Researcher: Which surface does this minibinder cover on its target, a DUF4178 domain-containing protein from Propionibacteriaceae?

The target is MAIPYLHPGVQFSYQGNPYTVAGTVWLNEDGDTWTEHKATGGPQPIWFTVEDDEVTRWTQRPDLAASLTPGARSVTADDGTFRLTESGTASYTAQGDTDTNPSGTVDYHDYSSPDGARLSFERFDGRGWEVATGRPVRPEEFGGLR

The starting binder is MFIEARARREDAPELARRILAAVAERLGLEPSDYEVQTYRQPDGHFYLLMVAGRLLVVLVIEFADPDDQ

The predicted pose of the binder on its target:
Amino acid sequence: MAIPYLHPGVQFSYQGNPYTVAGTVWLNEDGDTWTEHKATGGPQPIWFTVEDDEVTRWTQRPDLAASLTPGARSVTADDGTFRLTESGTASYTAQGDTDTNPSGTVDYHDYSSPDGARLSFERFDGRGWEVATGRPVRPEEFGGLR
Amino acid sequence: MFIEARARREDAPELARRILAAVAERLGLEPSDYEVQTYRQPDGHFYLLMVAGRLLVVLVIEFADPDDQ
Repeated sequence: MAIPYLHPGVQFSYQGNPYTVAGTVWLNEDGDTWTEHKATGGPQPIWFTVEDDEVTRWTQRPDLAASLTPGARSVTADDGTFRLTESGTASYTAQGDTDTNPSGTVDYHDYSSPDGARLSFERFDGRGWEVATGRPVRPEEFGGLR
Repeated sequence: MFIEARARREDAPELARRILAAVAERLGLEPSDYEVQTYRQPDGHFYLLMVAGRLLVVLVIEFADPDDQ
């Protein structure tokens, strides 16, 4: 099993559900680059980020957006404590269904927990803060279409 | 415009330059008219051809695995 090379239109199976990459966001912060991919077709959309050799899956958490403080040194959610690991602003370009403008800037605050869980705040183009939680993925979570 | 290709990792930058130069020429673009952004991934690269901040071409090069398909 292998993690698929994610880009717009790729079809893959993830945890027993078929998905298609509906859109991709390419991000750049002072030469550091990563991508974010919206996958659709399963019970709900899943976002995947790819940075270097690490792929992380994300689920949007509008339930957390009003209760957490973006940029705090730590935040508490899902019975866990997340500590701030990185903050910044990146430029982005998007293609497909990404719920963003075609290009712009995004502010972010990224968090990790000791058990490897992730939490992120993102604010596209100075709009409201959005929250997601996630975790790194493993190749065995993927497979061919069923 | 969306273009896919496969190449060995070491060949991808040169192949991308050749493909994008050919596409730019067909679009009537001079080298000073556009910018190419590169996004590196474990299994391939993305090359984005931008004109005045707008994305015109996405080139995806997936790295070939010559030993084990």

Modeller: It covers a sheet face around target Trp26, Thr35 and Thr93, along with the N-terminal loop carrying target Tyr5 and His7. The binder meets them mainly with its own strands. All structures and binding effects here are computed rather than measured, and may be mistaken.

Researcher: Take the binder swaps Arg17→Glu + His45→Arg + Ala64→Glu. Of the original residues, only His45 has a steady contact, a backbone hydrogen bond to target Tyr5. Is the effect on affinity positive, negative, or null?

Modeller: Negative, by prediction, so the starting design remains our reference, the best so far. None of the new residues holds a contact, and binder Phe46 and Val60 lose some packing, though binder Asp43 gains a backbone bond to target Tyr5. Position 45 is a plausible cause, but it isn't isolated.

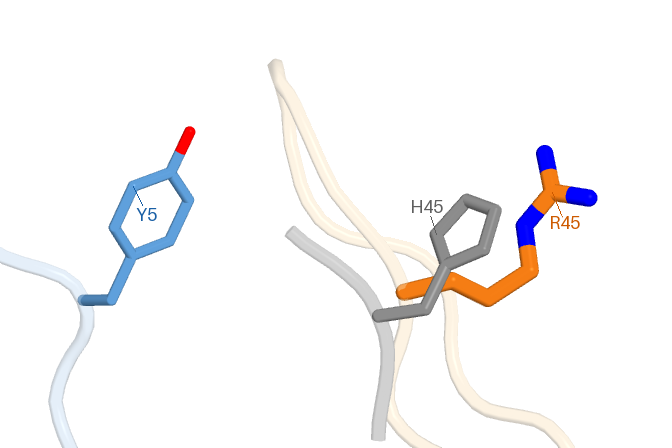
Binder His45→Arg beside target Tyr5, with the old side chain gray, the new one orange and target residues blue. Dashes in these pictures mark polar contacts in a single prediction; some don't hold up in repeat predictions, and the text doesn't count them.

Researcher: Binder Gln41 lies against target Tyr5 and Val50 and hydrogen-bonds to target Thr35. Would Gln41→Tyr make the binder better?

Modeller: Probably not; it looks far worse. The variant has no reliable binding arrangement. A rigid ring may be too bulky where the slender, flexible glutamine fits.

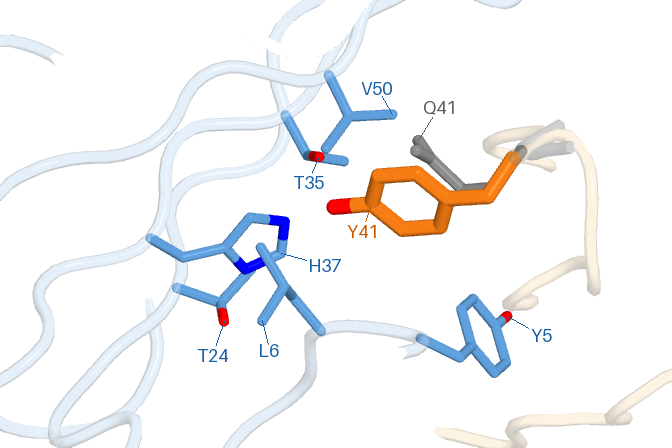
Binder Gln41→Tyr laid onto the earlier pose, near target Tyr5, Thr35, His37 and Val50.

Researcher: Binder Phe2 touches target His7 and Pro8, binder Gly28 has no stable contact, and binder Tyr39 covers target Trp26, Leu27 and Thr33. How does Phe2→Tyr + Gly28→Asp + Tyr39→Phe affect recognition?

Modeller: Predicted recognition improves, and this becomes the reference. Binder Tyr2 adds hydrogen bonds to target His7 and the Pro8 backbone, while binder Phe39 keeps the same packing. The new hydroxyl at position 2 may help, though no single swap can take the credit.

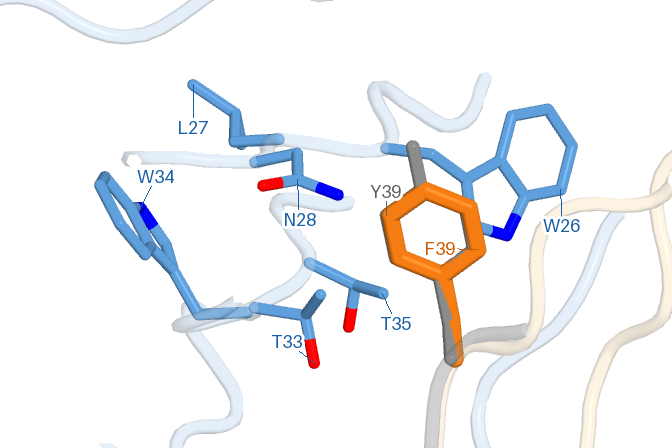
Binder Tyr39→Phe near target Trp26, Leu27 and Thr33.

Researcher: Phe46, in the binder's third strand, rests against target Tyr5, His7, Trp26 and Thr35. Does Phe46→Thr strengthen binding?

Modeller: Yes, modelled binding strengthens, and the swap is kept. Thr46 hydrogen-bonds to target Tyr5 through both backbone and side chain, and still touches target Trp26. Binder Phe39 now reaches target Thr35, while binder Gln41 loses its bonds to target Thr35 and His37. A small, polar, strand-friendly residue probably lets the target loop settle closer.

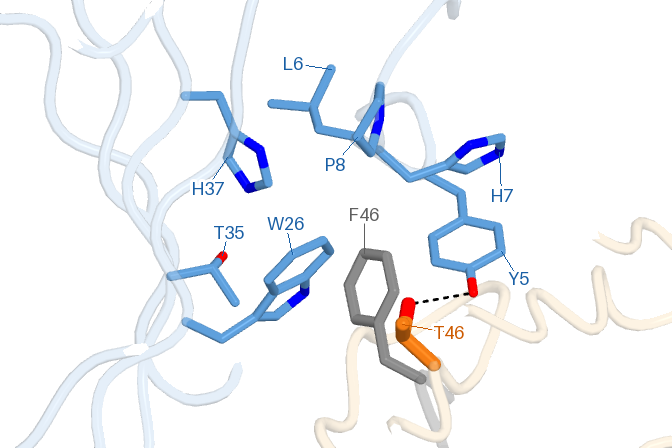
Binder Phe46→Thr among target Tyr5, His7, Trp26 and Thr35.

Researcher: Binder Glu4 only grazes target His7, and binder Ala21 and Leu56 have no lasting target contact. Tell me what Glu4→Thr + Ala21→Glu + Leu56→Val does to affinity.

Modeller: It lowers predicted affinity sharply. None of the replacements engages the target steadily, and the contacts don't explain the drop.

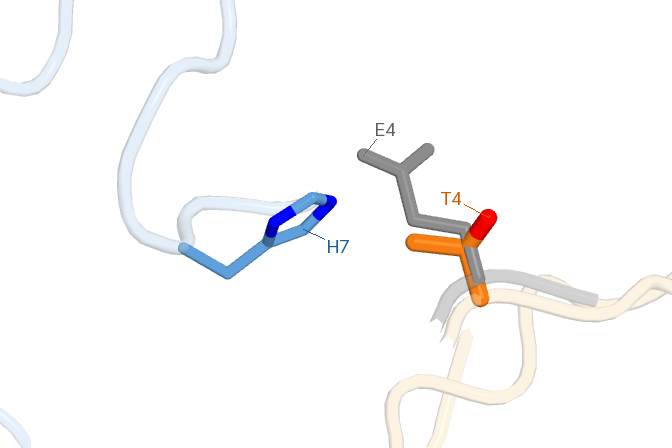
Binder Glu4→Thr near target His7.

Researcher: Gly53, in a binder loop, just brushes target Ser103. What happens to binding in the Gly53→Ala variant?

Modeller: It is expected to fall a long way. Ala53 has no steady contact, and the binder shifts. Its Phe39 reaches target Trp34, but its Tyr2 and Gln41 lose hydrogen bonds to the target backbone. Perhaps the loop needs a conformation that only glycine adopts easily.

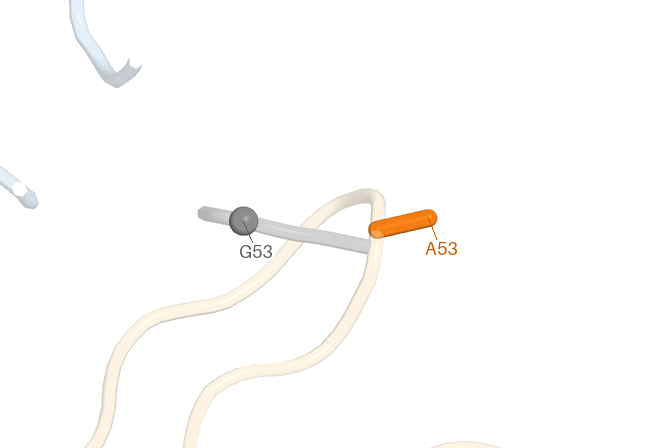
Binder Gly53→Ala, with the old binder laid onto the new pose.

Researcher: Leu48, in the binder's third strand, sits against target Trp26 and Thr93. Is the effect of Leu48→Trp positive, negative, or null?

Modeller: Strongly negative in the prediction, with no dependable placement on the target. The space between the sheets probably suits leucine but cannot take a large ring.

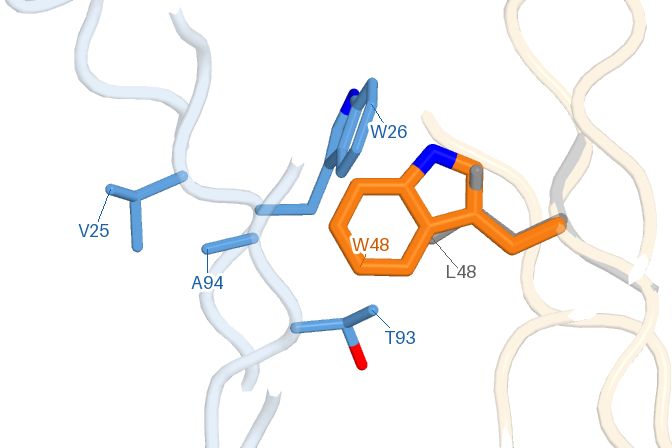
Binder Leu48→Trp laid onto the earlier pose, near target Trp26 and Thr93.

Researcher: Would His45→Arg + Leu48→Phe + Ala52→Glu make the binder better? His45 bonds through its backbone to target Tyr5, binder Leu48 meets target Trp26 and Thr93, and binder Ala52 has no regular partner.

Modeller: Probably not; it looks much worse, and no convincing complex emerges. That fits crowding by a ring at position 48, but His45→Arg also appears in an earlier losing variant, so the cause stays open.

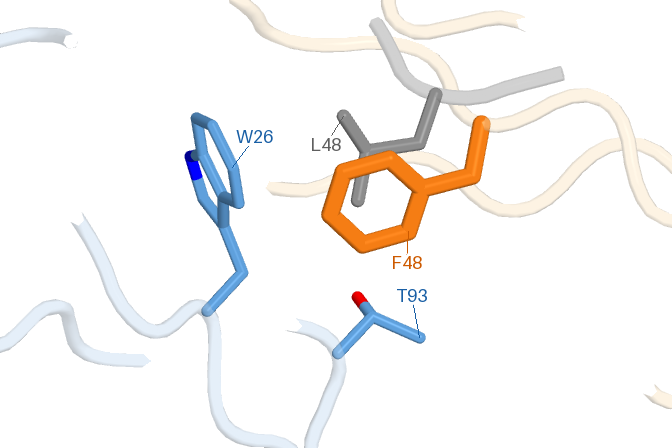
Binder Leu48→Phe beside target Trp26 and Thr93.

Researcher: Gly44 begins the binder's third strand and lightly touches target Tyr5. Could you help me understand how Gly44→Asp affects recognition?

Modeller: Computed recognition suffers badly, and the binder's position becomes uncertain. A charged side chain here may crowd target Tyr5 or strain the binder's turn.

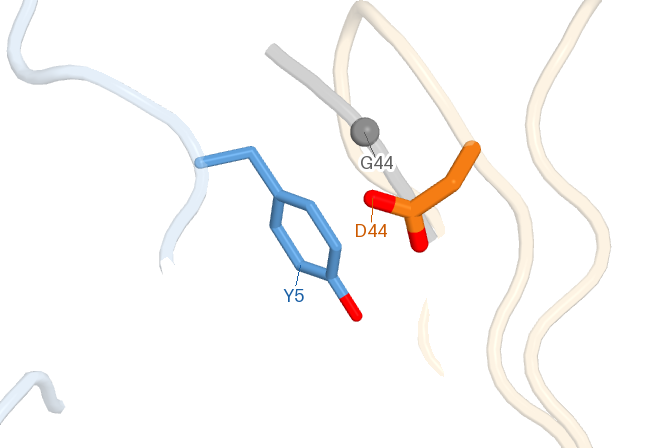
Binder Gly44→Asp beside target Tyr5.

Researcher: Val60, in the binder's fourth strand, contacts target Tyr5 and His7. Does Val60→Tyr strengthen binding?

Modeller: No, predicted binding gets much weaker. Tyr60 keeps target Tyr5 but loses His7. Binder Tyr2 gains packing against both, yet loses target Pro8, and binder Gln41 loses its bond to the target Leu6 backbone. The extra bulk seems to disturb how the target loop is seated.

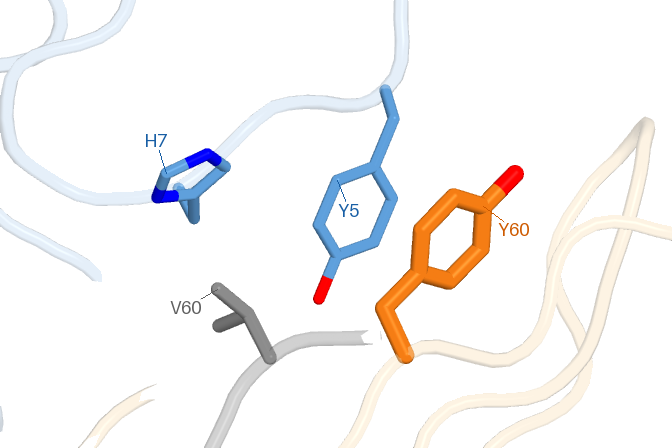
Binder Val60→Tyr near target Tyr5 and His7.

Researcher: Glu4, in the binder's first strand, has only that glancing contact with target His7. Tell me what Glu4→Leu alone does to affinity.

Modeller: It greatly lowers computed affinity. Leu4 is just as marginal, and binder Glu62 even gains a hydrogen bond to target His7, so the contacts offer no explanation. Both variants lacking Glu4 fare badly, suggesting that its charge may matter.

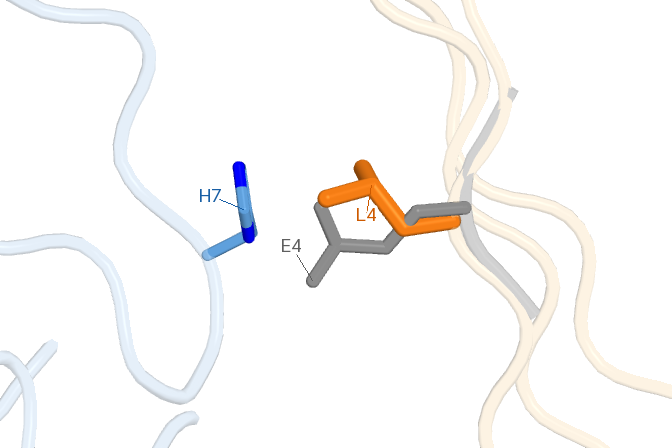
Binder Glu4→Leu near target His7.

Researcher: Asp43, in a binder loop, skims target Ala2, Ile3 and Tyr5. What happens to binding in the Asp43→Leu variant?

Modeller: It is predicted to go up, making this the reference. Leu43 settles against target Ala2. A nonpolar side chain probably suits the target's hydrophobic N-terminal residues better than a carboxylate, which is costly to pull out of water.

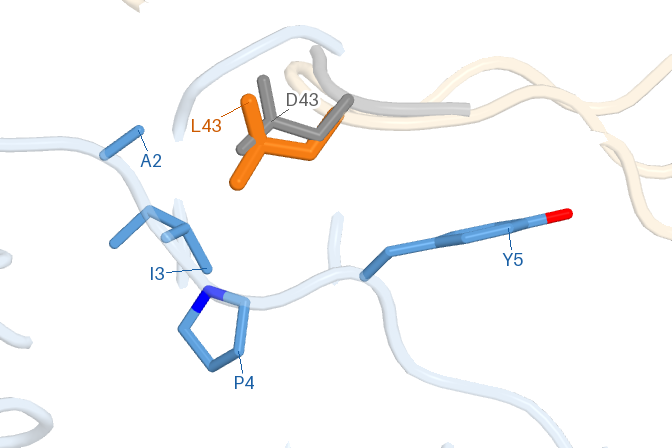
Binder Asp43→Leu beside target Ala2, Ile3, Pro4 and Tyr5.

Researcher: Binder Thr46 hydrogen-bonds to target Tyr5 and touches target Trp26. Is the effect of the reversal, Thr46→Phe, positive, negative, or null?

Modeller: Heavily negative, as modelled. The ring touches target Tyr5, His7, Trp26, Thr35 and His37, but threonine's hydrogen bonds vanish. Binder Leu43 also loses target Ala2, and binder Leu48 loses target Thr93. Both directions of this swap suggest that a close polar fit matters more here than broad contact.

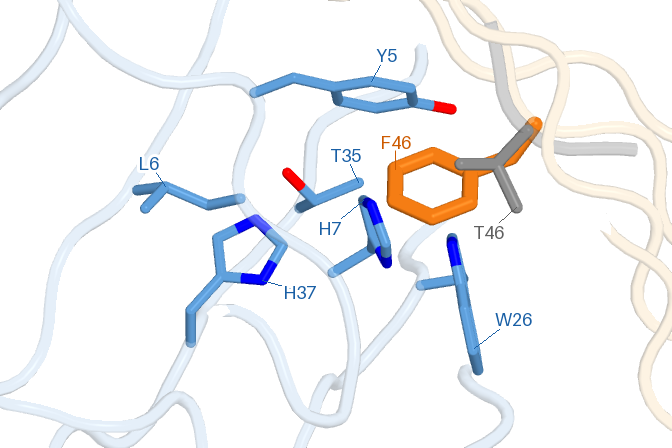
Binder Thr46→Phe among target Tyr5, His7, Trp26, Thr35 and His37.

Researcher: Pro42, in a binder loop, leans on target Asp53. Would Pro42→Asn make the binder better?

Modeller: Probably not; it looks about unchanged, so proline stays. Asn42 adds backbone and side-chain hydrogen bonds to target Asp53. Meanwhile binder Gln41 trades target Leu6 for Thr35, and binder Phe39 loses target Thr35. The gains and losses may cancel.

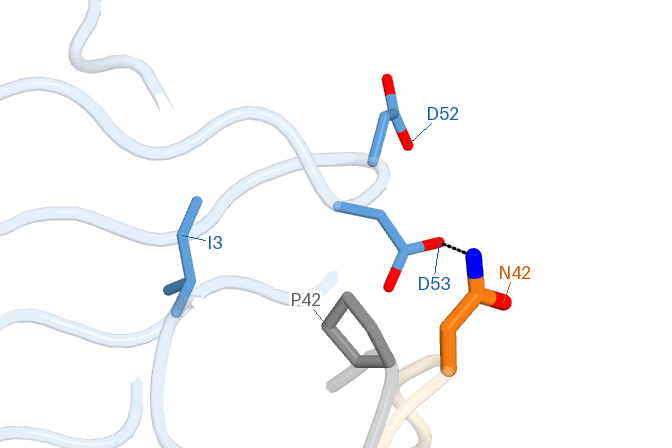
Binder Pro42→Asn near target Ile3, Asp52 and Asp53.

Researcher: Binder Gln41 touches target Tyr5, Leu6 and Val50 and bonds to that leucine's backbone. Binder Leu43 meets target Ala2, and the backbone of binder His45 bonds to target Tyr5. How does Gln41→Glu + Leu43→Gly + His45→Arg affect recognition?

Modeller: Recognition is expected to suffer. Glu41 bonds to target Thr35 and His37 instead of Leu6, binder Gly43 merely grazes target Tyr5, and binder Arg45 keeps the backbone bond. Losing leucine's packing or glutamine's hydrogen-bond donor could matter, but these swaps can't be separated.

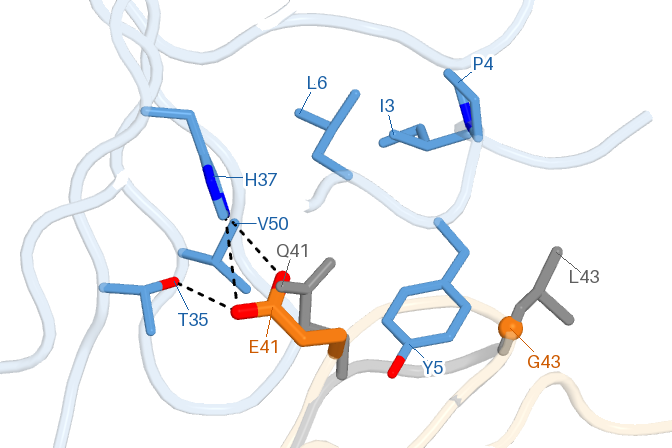
Binder Gln41→Glu + Leu43→Gly near target Tyr5, Leu6, Thr35, His37 and Val50.

Researcher: Phe39, in the binder's second strand, spans target Trp26, Leu27, Thr33 and Thr35. Does Phe39→Ile strengthen binding?

Modeller: No, modelled binding weakens. Ile39 retains only target Thr33, and the binder moves, its Tyr2 giving up the bond to target His7 and meeting target Trp26 and Gln95. A flat ring probably covers this patch better than a shorter, branched side chain.

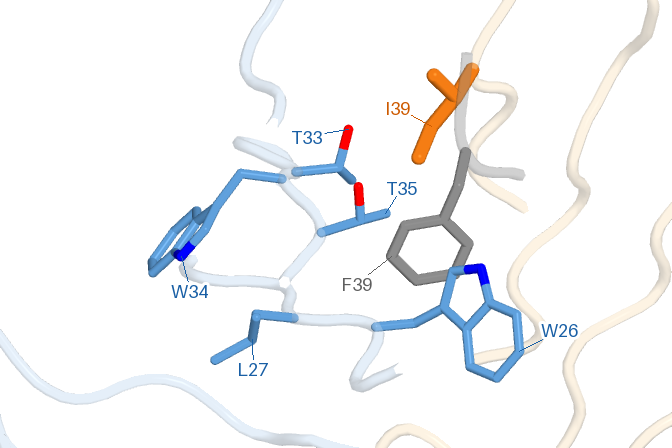
Binder Phe39→Ile near target Trp26, Leu27, Thr33 and Thr35.

Researcher: Which design comes out best overall?

Modeller: The one carrying Phe2→Tyr + Gly28→Asp + Tyr39→Phe + Asp43→Leu + Phe46→Thr. It is predicted to be far better than the start, with a confidently modelled interface.

Its sequence is MYIEARARREDAPELARRILAAVAERLDLEPSDYEVQTFRQPLGHTYLLMVAGRLLVVLVIEFADPDDQ

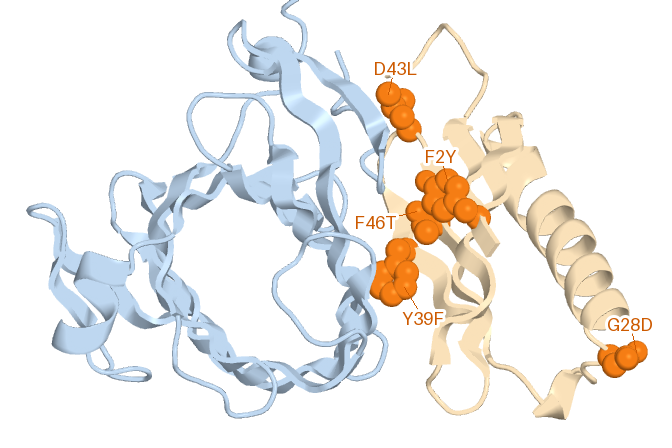
The whole final complex, with the target pale blue, the binder pale orange and side chains that differ from the start as orange spheres.

Researcher: What does this target want from a binder?

Modeller: The predictions favor hydrogen bonds along the target loop from Tyr5 to Pro8, supplied by binder Tyr2, Gln41, the His45 backbone and a small, polar Thr46. Nearby, they favor nonpolar binder Leu43 against target Ala2, and compact binder Val60 against target Tyr5 and His7.

On the sheet around target Trp26 and Thr93, they favor an aromatic ring at binder position 39 and leucine at 48. Binder Met50, Leu55 and Val58 complete that patch, though no variant tests them.

They argue against rings at binder positions 41, 46, 48 and 60, and against replacing binder Glu4, Gly44 or Gly53, even though these hardly touch the target. Arginine at binder position 45 is suspect, but appears only alongside other swaps.